Target, a DUF2171 domain-containing protein from Burkholderiaceae: MNCKPGDLAITTTRGRSIDVATPGILGRVVEVVRAASSHEVFVSTAGARFQFTGTSPAWVVKSRDLLPWKSGAGPNAGQVHFFHERPVQDAVLLPLGGVPVHDEQHDEVPA

Starting nanobody, numbered sequentially rather than by an antibody scheme: DVQLQASGGGSVQAGGSLRLSCVASQNIASIELMGWYRQVPGSQRERVALIDKTHPYYAGSVEGRFTISRDNAKNSIYLQMNNLKPEDSAVYYCRALDDRFYWGQGTQVTVSS

Backbone model:
């Protein structure tokens, strides 16, 4: 896990081949709230109930803008709904704090 | 690669104001995130203010005093720093994120009591 609760992060693949099912979820600045639990249920702004069923490590995140989420299964399969909070894979979250999540690697890149 | 050039640092008395500028070598309209970090000797760089395409994000210690802005036409971001305090003294670094991280050269801000 490269995030912790309270982190400000951006959703990005950083050019890696990571499949992200929901259109519009990348490029968003979010706050990491807590680890997402298997089977946890989230309710959209319209009252739809989405269940987190992912097997990869994930965080519950929130943002100033509503976050899209495309369901893969259930009565809302294929639909995109909008959430105040939703789960996002740890692999697509990049922390933006002053202390790098990976302490042995600085993110100071070539100048 | 994006080149970043920060300027506008200097010395002021507490309560004073400074405006930092960061100019990018290429069009910033496509850059997801830009902003400012600061560093005092012996510490890691800490986030001060970031701006994505629509929203600013501030560290709690500067909220209400600092304002970040983005001008895509000038390929620049700015940090307006008001009501400066001695604890704001640091080297300020401009940062950009696209697929890779980019840092500019630092500009020194010194606030005297």
């Amino acid at each position: 896990m490269n995030c912790k609760p309270g982190d400000l992060a951006i959703t990005t693949t950083r050019g890696r081949s990571i499949d992200v099912a929901t259109p519009g979820i990348l490029g968003r600045v979010v706050e990491v709230v807590r680890a997402a639990s298997s089977h946890e249920v989230f309710v959209s702004t319209a009252g739809a109930r989405f269940q987190f069923t992912g097997t990869s490590p994930a965080w519950v995140v929130k943002s100033r803008d509503l976050l899209p989420w495309k369901s893969g299964a259930g009565p809302n399969a294929g639909q995109v709904h909008f959430f105040h909070e939703r789960p996002v894979q740890d692999a697509v979250l990049l922390p933006l704090g002053g202390v790098p999540v990976h302490d042995e690697q600085h993110d100071e890149v070539p100048a | 690669d994006v080149q970043l050039q920060a300027s506008g640092g200097g010395s002021v008395q507490a309560g004073g104001s400074l405006r930092l500028s960061c100019v990018a070598s290429q069009n910033i309209a496509s850059i997801e995130l830009m902003g400012w970090y600061r560093q005092v000797p012996g510490s890691q760089r800490e986030r001060v203010a970031l701006i994505d395409k629509t929203h600013p994000y501030y560290a709690g210690s500067v909220e209400g005093r600092f304002t970040i802005s983005r001008d895509n036409a000038k390929n620049s971001i700015y940090l307006q720093m008001n009501n400066l305090k001695p604890e704001d003294s640091a080297v300020y670094y401009c940062r950009a994120l696209d697929d890779r991280f980019y840092w500019g050269q630092g500009t020194q801000v010194t606030v005297s009591s």

Every structure and outcome here is a computed prediction, untested by experiment.

## Trial 1

Gain, loss or no change from the binder mutations E32V+T54Y+A59G?

Result: A predicted gain, and this becomes the baseline. In CDR1, E32 only grazes target I10 and G27, whereas V32 packs against G27. Positions 54 and 59 in CDR2 make no steady contact before or after, while binder Y37 and W103 gain packing on target V99. Valine may suit this nonpolar spot better than a charged glutamate, but no mutation can take sole credit.

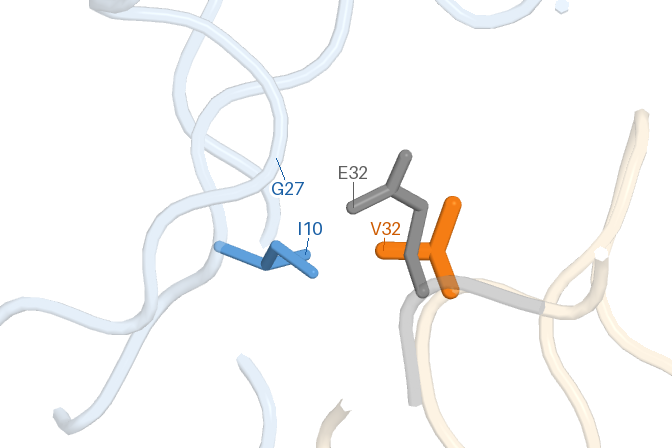
E32V beside target I10 and G27, with the old side chain gray, the new one orange and target residues blue. Throughout, dashed lines are the polar contacts of just the one model drawn; the discussion ignores those that don't recur across predictions.

## Trial 2

Is L33F+Y57S+F101A a downgrade from the baseline?

Result: Yes, a large predicted downgrade. Binder L33 packs on target I10, V29 and L96, Y57 on target L8, V29 and R64, and F101 in CDR3 on target L94 and L96. The variant cannot be placed reliably. Enlarging one side chain and shrinking the others may spoil the fit to this mostly hydrophobic surface.

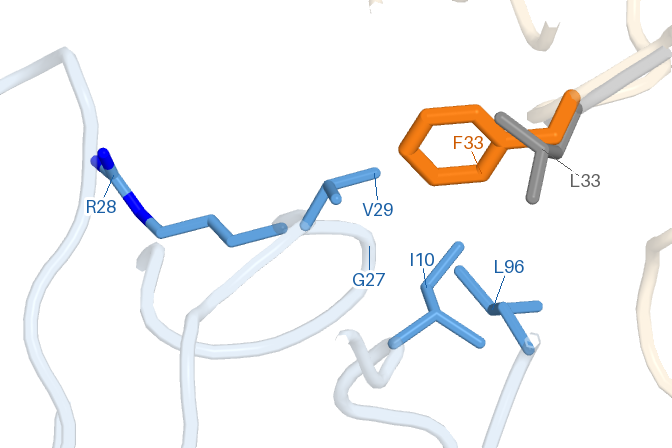
L33F overlaid on the baseline pose, near target I10, V29 and L96.

## Trial 3

Suppose L33F goes in alone. What happens to binding?

Result: Predicted binding falls sharply, again with no dependable pose. This mutation is therefore enough to do the damage. Phenylalanine is hydrophobic too, but its rigid ring probably cannot fit where leucine sits against target I10, V29 and L96.

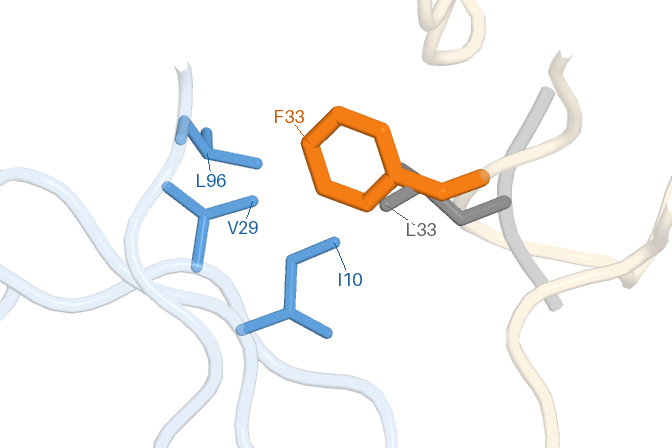
L33F with target I10, V29 and L96.

## Trial 4

Any binding penalty from Y57W?

Result: None; it is a predicted bonus, and W57 joins the baseline. Tryptophan keeps tyrosine's packing on target L8 and V29 but gives up target R64, and the pose shifts. Binder V32 now packs on target I10, and framework R47 hydrogen-bonds to the backbone of target G97 and G98.

In exchange, binder Y37 leaves target V99, binder L50 leaves target L96, and binder P56 loses its backbone hydrogen bond to target R64. The broader ring may settle the whole nanobody into a better position.

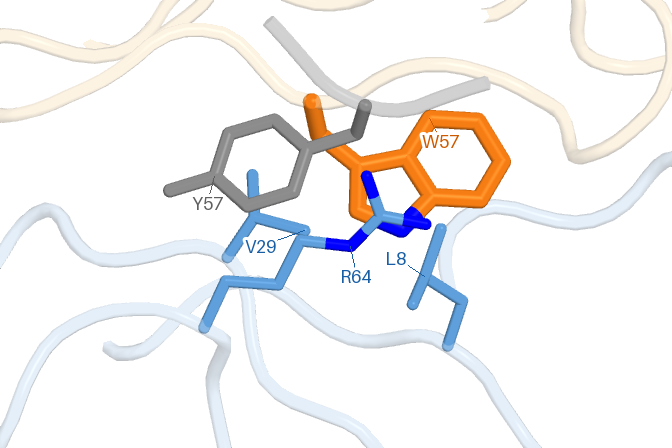
Y57W with target L8, V29 and R64.

## Trial 5

Does L33V+W57F+F101I hold the target more firmly than the baseline does?

Result: No, far less firmly, by prediction. Binder L33 covers target I10 and L96, W57 covers target L8 and V29, and F101 covers target L94 and L96. Each replacement is hydrophobic but smaller, and no credible pose emerges, suggesting that reach and shape matter as well.

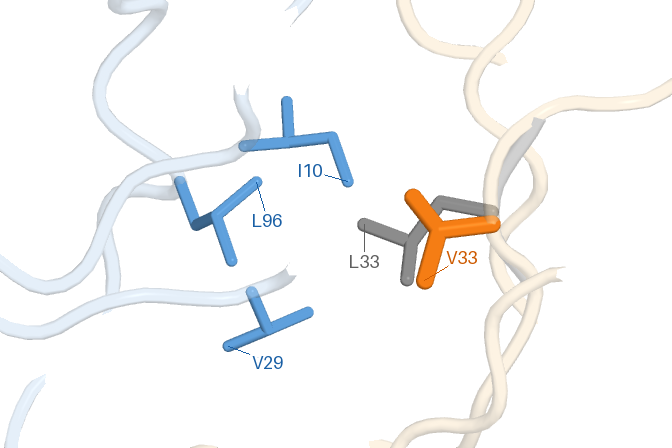
L33V overlaid on the baseline pose, near target I10, V29 and L96.

## Trial 6

Gain, loss or no change from L33N+Y58H+R95S+L97Q?

Result: A large predicted loss, with the pose uncertain. Polar amides replace binder L33 and L97, which pack on target I10 and, respectively, L96 and L94. Serine is probably too short to keep binder R95's hydrogen bond to the target L96 backbone. Binder Y58 has no steady contact to lose.

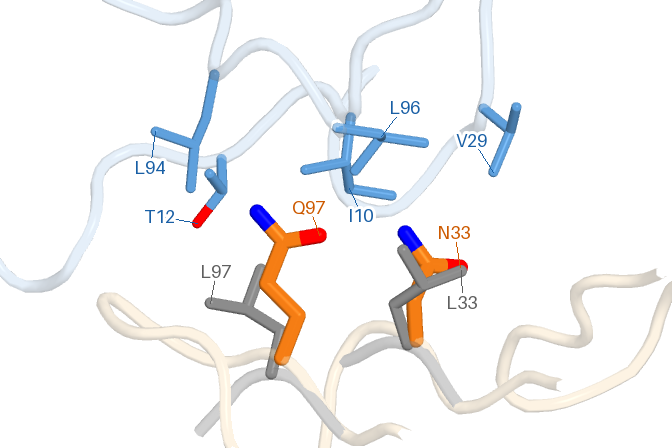
L33N and L97Q overlaid on the baseline pose, near target I10, L94 and L96.

## Trial 7

Should Y54E+H55K+L97Y+F101Y count as a downgrade?

Result: Yes, a steep predicted downgrade. In the baseline, binder Y54 hydrogen-bonds to the backbone of target G24 and L26 and packs on G27 and R28; E54 merely packs on L26. Binder H55 rests on target D65, whereas K55 lies against target G27, its positive charge near target R28.

In CDR3, Y97 keeps target L94 but loses I10, and Y101 keeps target L96 while trading L94 for a hydrogen bond to the P95 backbone. The pose shifts, separating binder L33 and Y37 from target L96 as binder R47 and L50 move onto it. Lost anchoring and charge repulsion may both contribute.

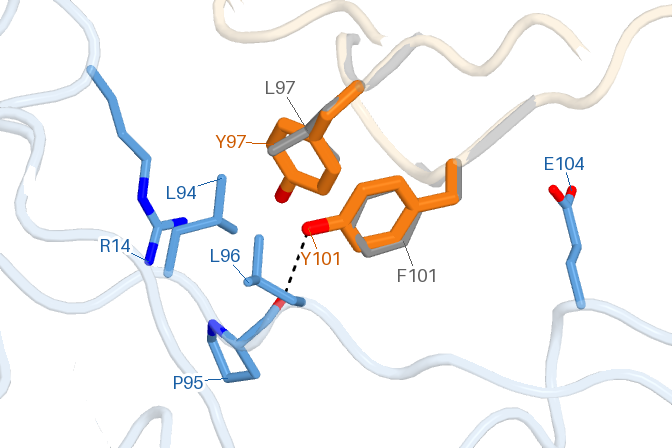
F101Y and L97Y near target L94, P95 and L96, with the old binder overlaid on the new pose.

## Trial 8

What happens to binding with W57G?

Result: Predicted binding drops steeply, and no reliable pose remains. Glycine removes the ring covering target L8 and V29 and makes the backbone more flexible. With tryptophan also beating tyrosine, this position appears to need a broad nonpolar surface.

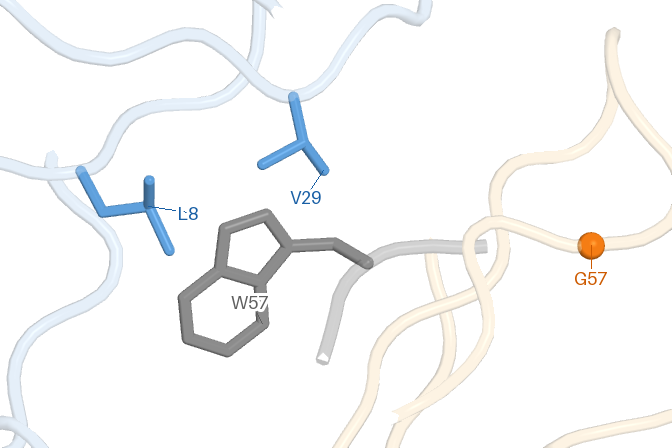
W57G overlaid on the baseline pose, near target L8 and V29.

## Trial 9

Any binding penalty from Y54T?

Result: Yes, a heavy predicted penalty. Restoring the original threonine removes tyrosine's contacts with target G24, L26, G27 and R28. The pose shifts: binder L50 and P56 regain their earlier contacts, but V32 leaves target I10, and R47 bonds to the backbone of target L96 instead of G97 and G98. Although Y54 had no steady contact when introduced, it seems to anchor the pose adopted with W57.

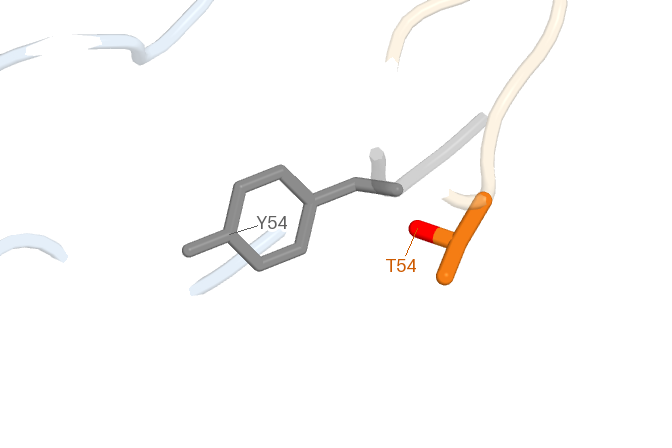
Y54T, with the old binder overlaid on the new pose and no target residue near enough to draw.

## Trial 10

Does K53R leave the target bound more firmly?

Result: No, about as firmly in the prediction, so the baseline stands. Binder K53 brushes target L26 and G27, and R53 brushes only G27. Swapping long, positive side chains at the rim probably changes little.

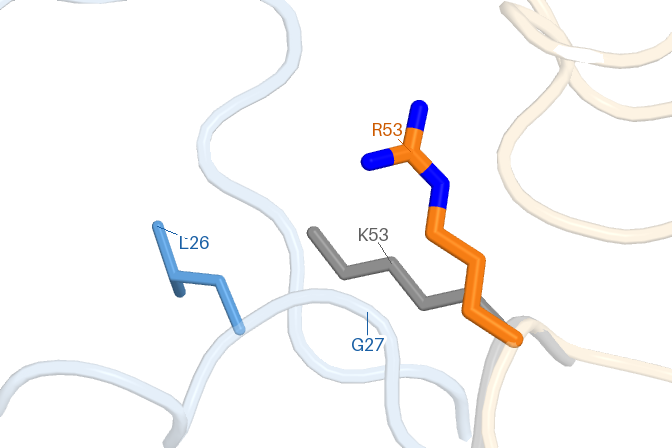
K53R with target L26 and G27.

## Trial 11

Gain, loss or no change from L50F+H55K+F101I?

Result: A large predicted loss, without a trustworthy pose. A ring at binder position 50 may crowd target V29, where leucine packs. Lysine may not reproduce histidine's fit against target D65, and isoleucine offers target L94 and L96 less surface than phenylalanine. Their effects cannot be separated.

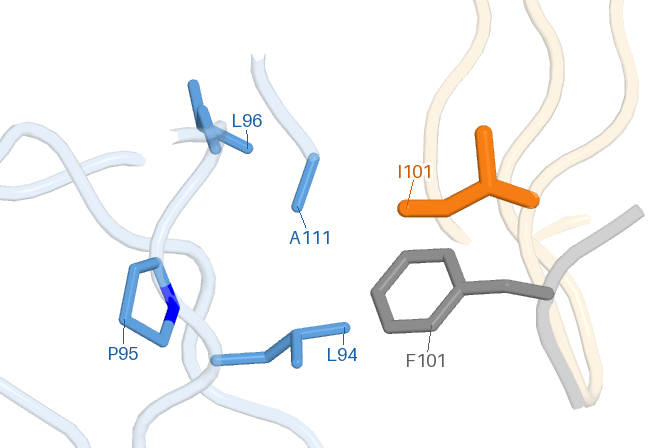
F101I with target L94, P95 and L96.

## Trial 12

Would L33F+Y54S+F101W be a step down from the baseline?

Result: Yes, a long step down in the prediction, with no convincing pose. L33F has already proved harmful alone, and serine probably cannot span target G24 to R28 as tyrosine does. Whether tryptophan could replace phenylalanine against target L94 and L96 stays open.

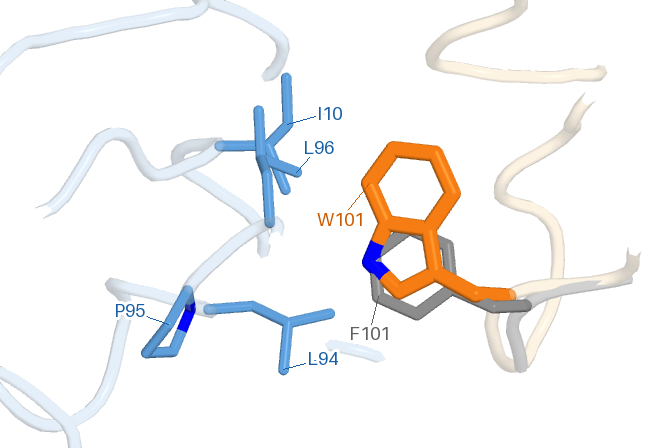
F101W overlaid on the baseline pose, near target L94, P95 and L96.

## Trial 13

Suppose we introduce L33V+L50Q+Y54S. How does binding respond?

Result: Predicted binding decreases greatly, and the pose is unresolved. Valine shortens the reach toward target I10 and L96, glutamine puts a polar group by target V29, and serine removes the ring on target G27 and R28. Any of these could contribute.

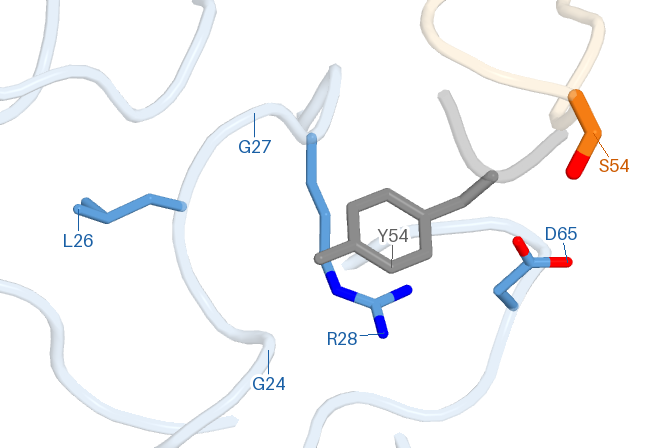
Y54S overlaid on the baseline pose, near target G24, L26, G27 and R28.

## Trial 14

Any binding penalty from L33E?

Result: Yes, a severe predicted penalty, with no reliable placement. Leucine's neighbors, target I10 and L96, offer no charged partner for glutamate, so burying it is probably costly. Together with L33F, this suggests that the site selects for both shape and hydrophobicity.

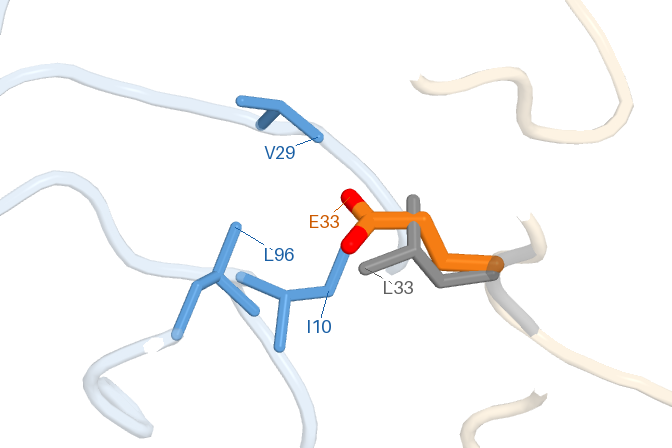
L33E overlaid on the baseline pose, near target I10, V29 and L96.

## Trial 15

Is the target held more firmly with L33F+L50E+Y54W?

Result: No, predicted binding is much weaker, and the pose is in doubt. L33F could account for that alone. Glutamate also brings charge toward target V29, and tryptophan lacks tyrosine's hydroxyl for bonding to the target backbone, but neither can be judged separately.

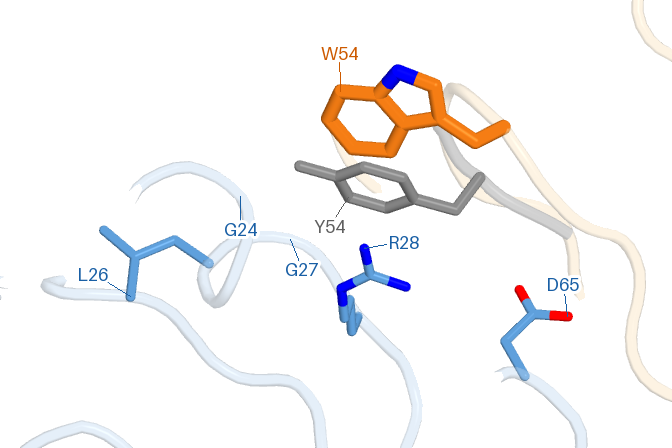
Y54W overlaid on the baseline pose, near target G24, L26, G27 and R28.

## Trial 16

Gain, loss or no change from V32L+L33M+Y58F+L97G?

Result: A large predicted loss, with no settled pose. Binder V32, L33 and L97 all pack on target I10, while Y58 makes no steady contact. Reshaping the first two and removing the side chain that also reaches target L94 probably disrupts this cluster.

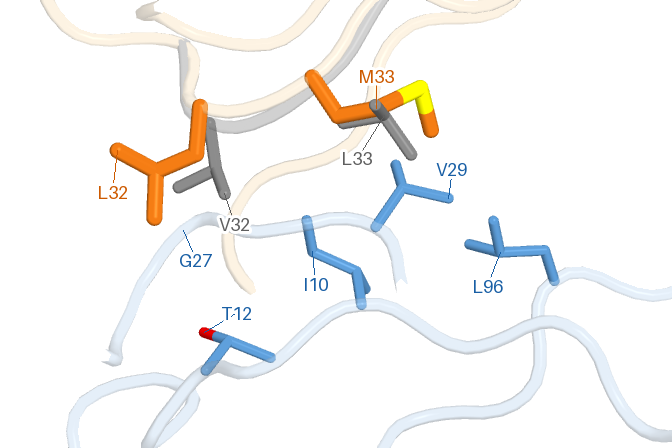
L33M and V32L overlaid on the baseline pose, near target I10, V29 and L96.

## Trial 17

Is S30D+D52N+K53R+D98A a downgrade?

Result: No, a predicted upgrade, and it becomes the baseline. Binder D52 packs on target V29 and hydrogen-bonds to its backbone; N52 bonds to the target G27 backbone instead. Binder R53 only grazes target L26, and positions 30 and 98 make no steady contact either way. The backbone of binder H55 gains a hydrogen bond to target D65, while Y54 loses its bond to target L26.

Asparagine's neutral amide can donate hydrogen bonds and may suit the target backbone here. K53R alone changed little, but none of the other mutations is isolated.

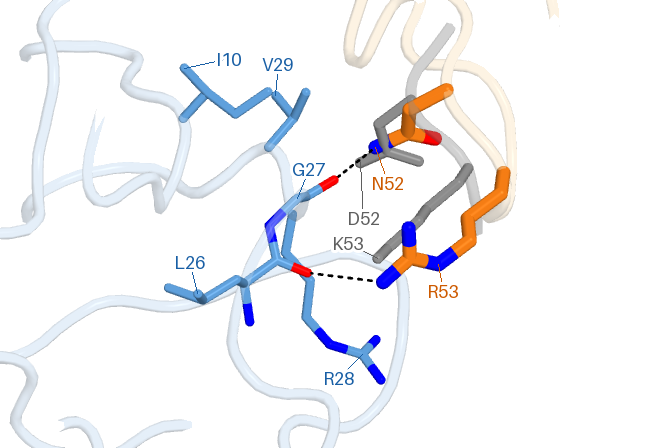
D52N and K53R with target L26, G27, R28 and V29.

## Trial 18

What happens to binding with Y54F+G59L+F101N?

Result: Predicted binding falls sharply, leaving no dependable pose, and the baseline stands. Phenylalanine lacks the hydroxyl that likely links binder Y54 to the target G24 backbone, and asparagine is a poor match for target L94 and L96. Binder G59 makes no steady contact, though leucine could restrict its backbone.

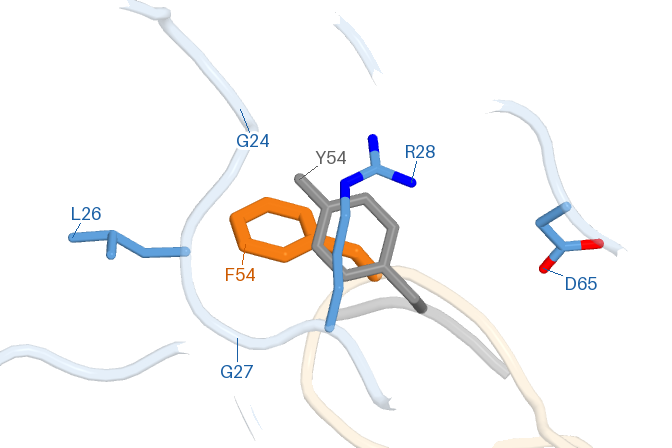
Y54F overlaid on the baseline pose, near target G24, G27 and R28.

## What the target wants

The best design, from trial 17, carries S30D+E32V+D52N+K53R+T54Y+Y57W+A59G+D98A. It has a confidently modelled interface and is predicted to bind far better than the start.

Final sequence: DVQLQASGGGSVQAGGSLRLSCVASQNIADIVLMGWYRQVPGSQRERVALINRYHPWYGGSVEGRFTISRDNAKNSIYLQMNNLKPEDSAVYYCRALADRFYWGQGTQVTVSS

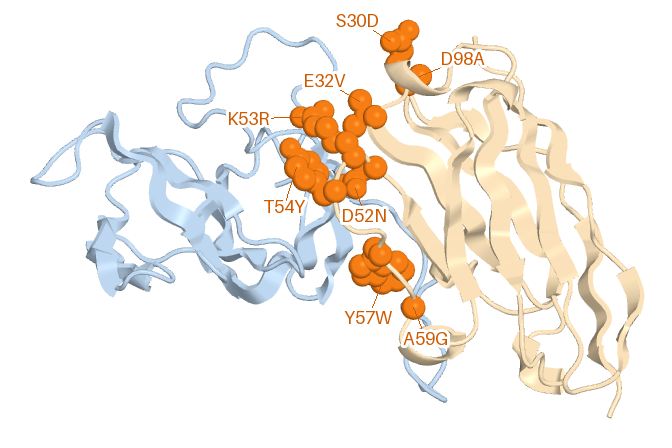
The final complex, with the target pale blue, the binder pale orange and side chains that differ from the start as orange spheres.

The predictions favor closely fitted hydrophobic side chains over the target's strands and the adjoining L96. Single mutations support leucine at binder position 33, against target I10 and L96, and tryptophan at 57, over target L8 and V29. They also support tyrosine at 54, which packs on target G27 and R28 and bonds to the G24 backbone. Binder L97 and F101, both on target L94, look worth keeping, though neither was changed alone.

Around this core, the favored design hydrogen-bonds to the target's backbone: binder Y37 and R95 to L96, binder R47 to G97 and G98, and binder N52 to G27. Binder H55 bonds to target D65, and binder E63 forms a salt bridge with target R64. Position 53 accepts lysine or arginine.

The predictions argue against an aromatic ring or a negative charge at binder position 33, against small side chains at 54 or 57 and, more tentatively, against placing a positive charge beside target R28.